The binder covers a patch of Anaerofustis adenosylhomocysteine nucleosidase where a helix near the N terminus, a helix near the C terminus and several loops come together. The surface mixes phenylalanine, leucine and methionine side chains with acidic and basic ones.

The target sequence is: MIGIIASMDEELYLIKKEMKDLKEEDIKGSRYFIGNIDDKKVVAVKCLTGKVAMACTAQKLIDNFAPDLLINCGVAGGLKTGIEVGDVVLSTKTVQSDMDVTQLGYEVGCVPDIDVTYFVQNKAFNEIAEDIKYDFDFGVYFGNILTADKFVSNNKDKEYLIKTFDGYCTDMETASLAQVCHINDISFAGIRGISDSADEGASTDFKENLRKASDNCAKLLIAVLKKM

The binder is a 122-residue nanobody, starting as: QLQLVESGGGLVQPGGSLRLSCEASGFIVGEKNNGWYRQAPGKQRELVAFIAGFGRAAYADSVKGRFTISRDNAKNTVYLQMNSLRPEDTAIYYCATEIFDADIEDPDGLYWGKGTPVTVSS

A model of the two together, with the target as the first chain:
């Protein structure tokens, strides 16, 4: 069984449209959508913003459905030069970029007690995405997804993240999912559509950029699911 | 039954302020993308202000620094604070929410309110 945690309503809607034998189940305040995509059993749910929301959503999905793989799709701010709005980044690895226990001798981003800095994404998922990456009219990148409970919106923070973590994009959920999966011995995949450049200023184009990023993220995810 | 009801429009002098309200029922505006649009006579409807589900706002250039979009989830209401109003701001103002549902006729998945008129005039 594959669990999908969508950060945006459009992504959830597009995933639901691909499901056969779709049914809905309410469990302790969460609405789950259960069905099949090309004979693969899938459960999908919407996640609210931030690390705590993602951790709760991921753990509840694990407890109720026992998935073999958890996938998060959503939007992110682009970091690495060359990545543009509408492009999609798949995690090679992901880090809690705001974890700082360096005063106790840990490297920045290292989660104490489990002693992990980078959570490694499911390789088979990325191999399929690599095979189809040129089928799209947007760029597909593989790299580090940086997660913090902070919306990154200025050049100083952006430069720090690139230099410190070789970040491709920044979000608020992916590493939280990865950490929960690590604790539960479950494989994860993070995939992010780029909606902004993680710097100052929004324009009227921001609405259109969000829609484009969500749509492209969902398109790539669905294509990978169909080839699994 | 889905409903969006705008209020707070009216007649105001140039330089004045108005606060528009858009109260939703039948769905929750929190975590959804919401926008305010306006349509002056003989013109196309245009996006004025947008707020993403996660809270980031964006504005048309013509209103930046004068208008502020916000949301009160406890009241299920989206607001547009309009300051330093100009005659060019005269229009019918509509709120809209992105609802991805097969029953929504709008090609962008938008559910629309009925509108509230704003007139800025001496």

Numbering is sequential along each chain and follows no antibody scheme. All structures, and all verdicts on whether binding rises, falls or holds, are computed rather than measured. Each round makes replacements in the incumbent, the best design so far, and is compared with it.

In round 1, what happens when the binder's CDR3 takes Glu98 to Gln and Phe100 to Tyr?

Result: The pair is predicted to be very damaging. In the incumbent, Glu98 forms a salt bridge with target Lys207, and Phe100 lies against target Asp9, Glu10, Tyr13 and Arg211. Gln removes a charge and Tyr adds a hydroxyl that may not fit, but the variant cannot be placed reliably on the target, and either replacement could be responsible.

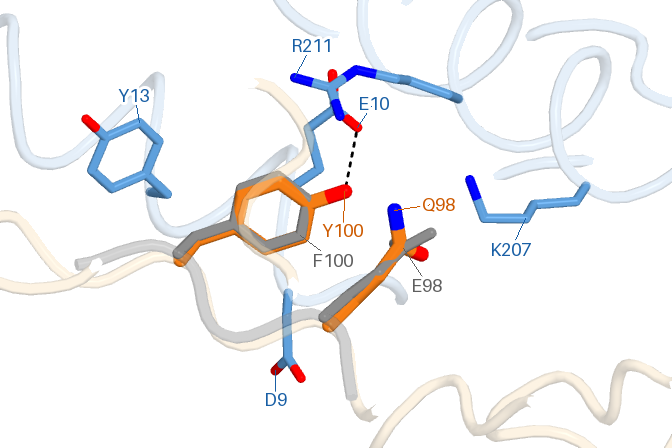
Glu98 to Gln and Phe100 to Tyr, with old side chains gray, new ones orange, and target Asp9, Glu10, Tyr13, Lys207 and Arg211 blue. Here and below, any dashes link polar atoms that lie close in one sampled model; the discussion ignores those that don't recur across predictions.

How does Pro107 to Tyr, in CDR3, fare in round 2?

Result: It ranks far worse. The proline only grazes target Arg211, and the variant has no dependable binding geometry, so contacts explain little. Proline restricts the backbone and may help shape the loop.

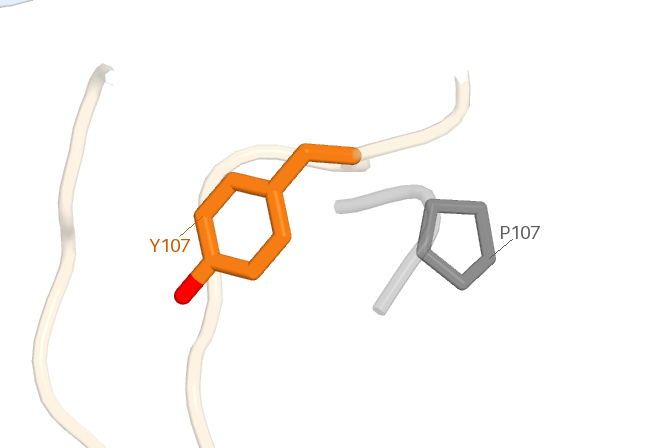
Pro107 to Tyr, with no target residue near enough to draw.

What does round 3 show for Asp101 to Glu and Asp108 to Glu, both in CDR3?

Result: The predicted effect is strongly negative. Asp101 brushes target Tyr13, and Asp108 has a backbone hydrogen bond with target Arg211; the new contacts are uncertain. Both charges survive, which suggests that side-chain length matters at one or both positions.

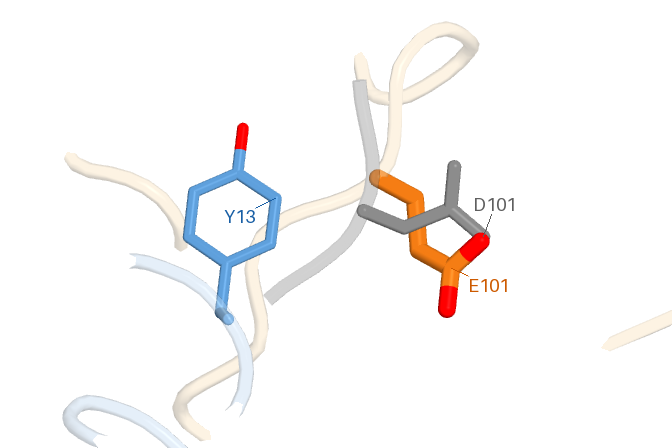
Asp101 to Glu near target Tyr13, with the variant overlaid on the incumbent's pose.

What follows from Gly109 to His, in CDR3, in round 4?

Result: This variant is predicted to bind far more tightly and becomes the incumbent. Glycine has no lasting target contact, whereas histidine lightly meets target Tyr13 and Arg211. Binder Glu98 also gains a salt bridge with Arg211, so the benefit may come partly from a better-positioned loop.

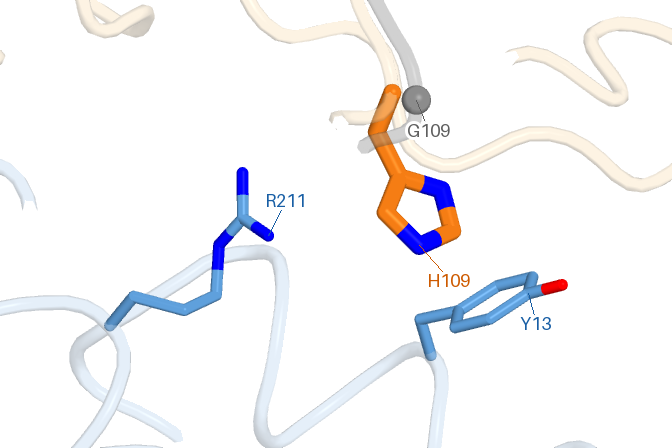
Gly109 to His beside target Tyr13 and Arg211.

In round 5, how does CDR2 respond to Gly53 to Ser and Arg56 to Lys?

Result: The pair is predicted to improve binding, and both are carried forward. Ser53 grazes target Met8, where glycine had no steady partner. Lys56 keeps arginine's packing against target Phe151 and Phe206 but loses its salt bridge with Asp196. Binder Ala52 now meets Phe206, while binder Ala58 leaves target Ala202 and Ser203. The loop may sit more favorably, though neither replacement can be credited alone.

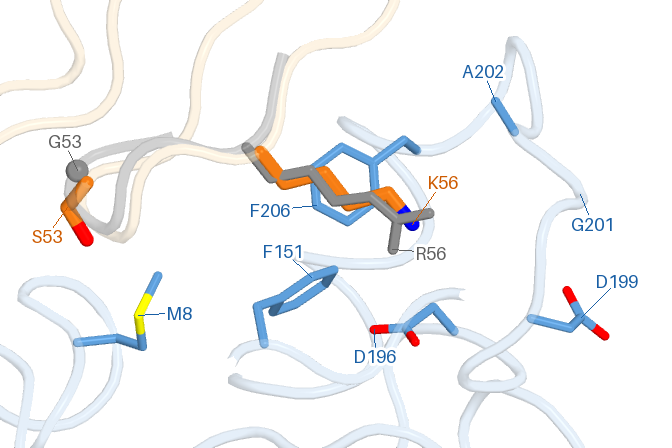
Gly53 to Ser and Arg56 to Lys among target Met8, Phe151, Asp196 and Phe206.

What does Asn33 to Met, in CDR1, do in round 6?

Result: It is predicted to impair binding. Asparagine lightly touches target Met8 and Leu210. Methionine packs against Leu210 and binder Ala58 regains target Ser203, but binder Ala52 loses target Phe206 and binder Phe54 loses Met8. The longer side chain seems to make its contact at CDR2's expense.

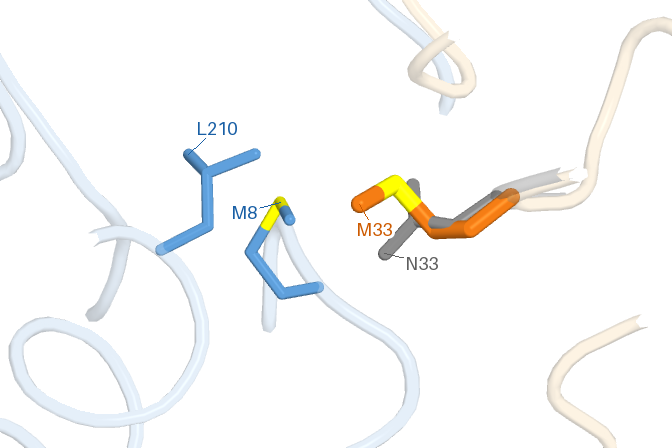
Asn33 to Met with target Met8 and Leu210.

How does round 7 turn out, with Phe50 to Leu in CDR2 and Asp108 to Trp in CDR3?

Result: The variant ranks far worse, with no trustworthy pose. Phe50 rests on target Phe206, Lys207 and Leu210, a surface that leucine may cover less fully. Bulky tryptophan could also disturb the backbone hydrogen bond between position 108 and target Arg211. The two effects cannot be separated.

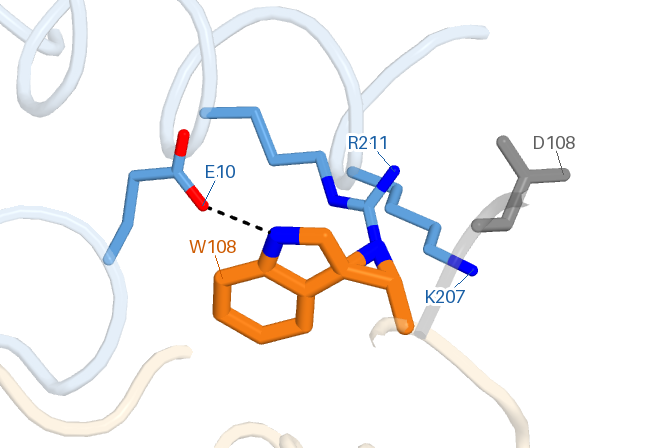
Asp108 to Trp near target Glu10, Lys207 and Arg211.

What comes of Lys56 to Phe, in CDR2, in round 8?

Result: It is predicted to be tolerated, ranking about the same, and the incumbent keeps lysine. Both side chains lie against target Phe151 and Phe206, and the ring also reaches target Ala202. Binder Ala52 and Ala58 lose Phe206, while Ala58 gains target Ser203. A positive charge appears dispensable here.

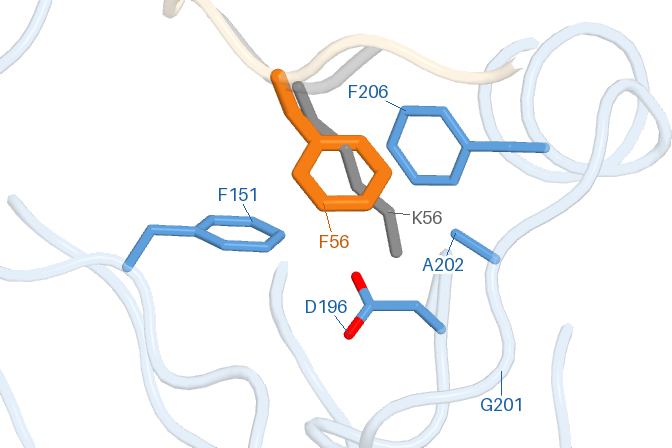
Lys56 to Phe among target Phe151, Asp196, Ala202 and Phe206.

In round 9, what is the effect of Tyr59 to Phe in CDR2 with Ala102 to Asp in CDR3?

Result: The pair is predicted to be advantageous and gives the new incumbent. Position 59 skims target Thr204 with either ring. Ala102 only brushes target Tyr13, whereas aspartate hydrogen-bonds to it and forms a salt bridge with target Lys17. These polar contacts are a plausible explanation, although the replacements are not tested apart.

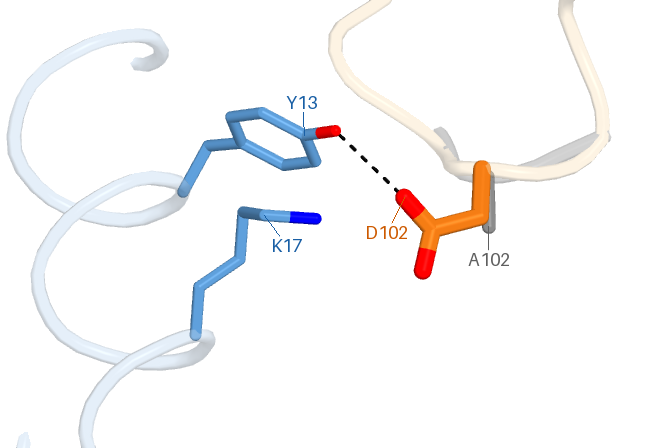
Ala102 to Asp beside target Tyr13 and Lys17.

Where does Phe50 to Arg, in CDR2, rank in round 10?

Result: It ranks far worse, and its placement on the target is unresolved. The ring's packing against target Phe206, Lys207 and Leu210 is probably hard to reproduce with a flexible, charged side chain, especially beside a lysine of like charge.

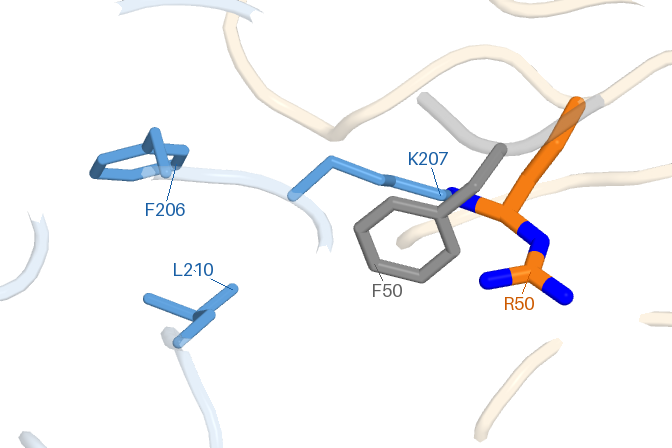
Phe50 to Arg with target Phe206, Lys207 and Leu210.

What about Asn33 to Tyr, in CDR1, in round 11?

Result: The variant is predicted to bind far more weakly. No reliable pose shows what succeeds asparagine's light contacts with target Met8 and Leu210. Taken with methionine, the outcome suggests little room for a large side chain.

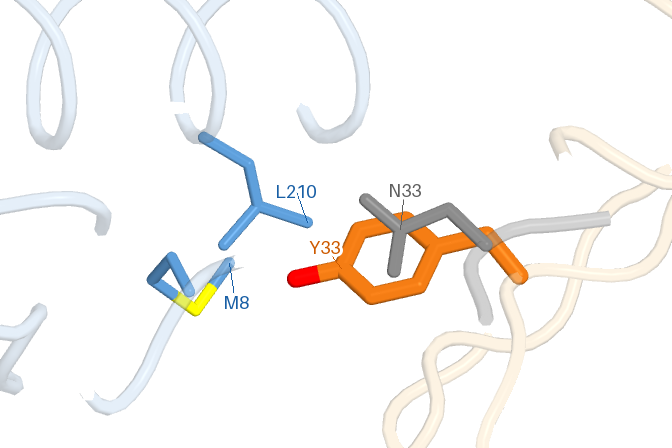
Asn33 to Tyr near target Met8 and Leu210.

How does CDR1 take Glu31 to Met and Asn33 to Thr in round 12?

Result: The predicted effect is strongly negative, and the new contacts cannot be assigned. Glu31 lies against target Leu48, and methionine removes its charge. Threonine is close to asparagine in size, so bulk near target Met8 and Leu210 is an unlikely cause; its branching, the lost amide or the change at 31 could each matter.

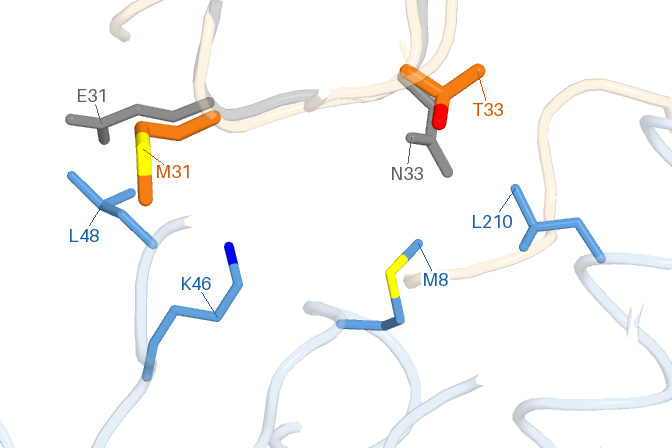
Glu31 to Met and Asn33 to Thr overlaid on the incumbent's pose, with target Met8, Lys46, Leu48 and Leu210.

In round 13, what do Phe54 to Met and Lys56 to Arg do in CDR2?

Result: Together they are predicted to impair binding. Phe54 nestles among target Met8, Thr49, Phe151, Phe206 and Leu210, while methionine only skims Thr49, Val75 and Leu210. Arg56 keeps the packing on Phe151 and Phe206 and restores the salt bridge with target Asp196. Poorer filling of the hydrophobic site may outweigh that bridge.

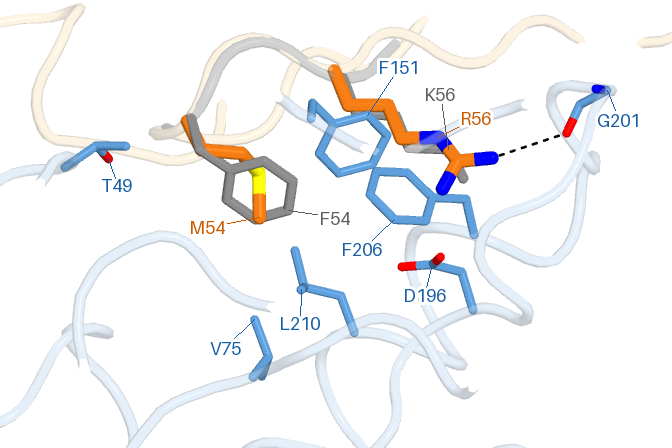
Phe54 to Met and Lys56 to Arg among target Thr49, Val75, Phe151, Asp196, Phe206 and Leu210.

What happens in round 14, with Lys32 to Tyr in CDR1 and Lys56 to Arg in CDR2?

Result: This variant ranks worse. Tyr32 lies against target Asp9 but cannot form lysine's salt bridge with it. Arg56 again pairs with target Asp196, and binder Glu31 and Phe100 gain backbone hydrogen bonds with target Lys46 and Asp9, respectively. The lost charge pair may count for more than these gains, though arginine's own effect is not isolated.

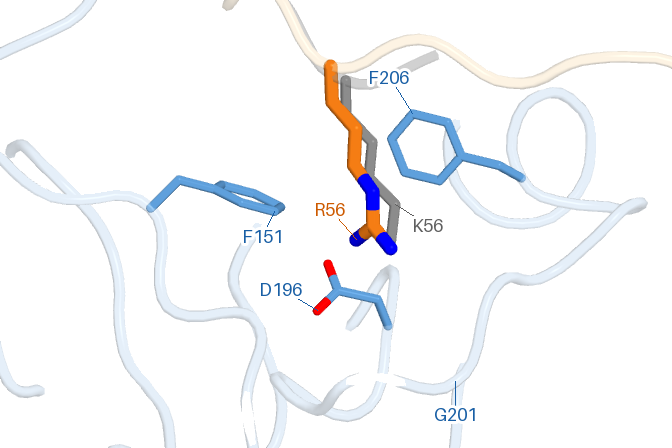
Lys56 to Arg with target Phe151, Asp196, Gly201 and Phe206.

How do Asn33 to Tyr in CDR1 and Phe100 to Arg in CDR3 fare in round 15?

Result: They are predicted to be very damaging, leaving no dependable pose. Tyr33, near target Met8 and Leu210, already ranks far worse alone. Arg100 replaces the ring that lies against target Asp9, Glu10, Tyr13 and Arg211, but its own cost is unknown.

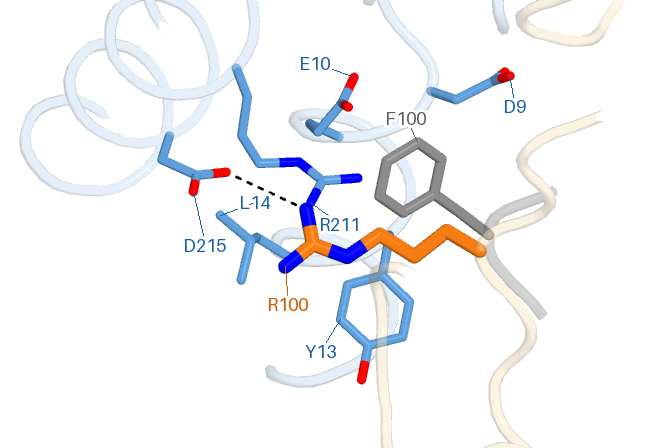
Phe100 to Arg among target Asp9, Glu10, Tyr13 and Arg211.

The best design overall is the incumbent from round 9, which ranks far better than the start. It carries Gly53 to Ser, Arg56 to Lys, Tyr59 to Phe, Ala102 to Asp and Gly109 to His.

Its sequence is: QLQLVESGGGLVQPGGSLRLSCEASGFIVGEKNNGWYRQAPGKQRELVAFIASFGKAAFADSVKGRFTISRDNAKNTVYLQMNSLRPEDTAIYYCATEIFDDDIEDPDHLYWGKGTPVTVSS

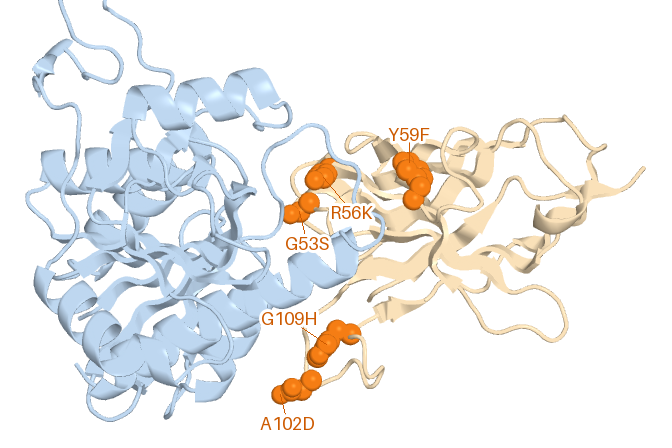
The whole final complex, with the target pale blue, the binder pale orange and side chains that differ from the start as orange spheres.

What does this target want from a binder?

The predictions favor aromatic rings at binder positions 50 and 54, covering the hydrophobic surface around target Phe206 and Leu210; the evidence is most direct for Phe50. Position 56 packs against target Phe151 and Phe206, with lysine and phenylalanine serving about equally.

Around that core, they favor complementary charges: binder Lys32 with target Asp9, binder Glu98 with target Lys207 and Arg211, and binder Asp102 with target Lys17. Binder Phe100 and His109 lie against target Tyr13, and histidine at 109 is the one gain traceable to a single replacement.

The predictions disfavor large side chains at 33, arginine at 50 and tyrosine in place of Pro107. Paired replacements also counsel caution in altering Glu31, Glu98, Phe100, Asp101 or Asp108, and an added contact is no guarantee of tighter predicted binding when others are lost.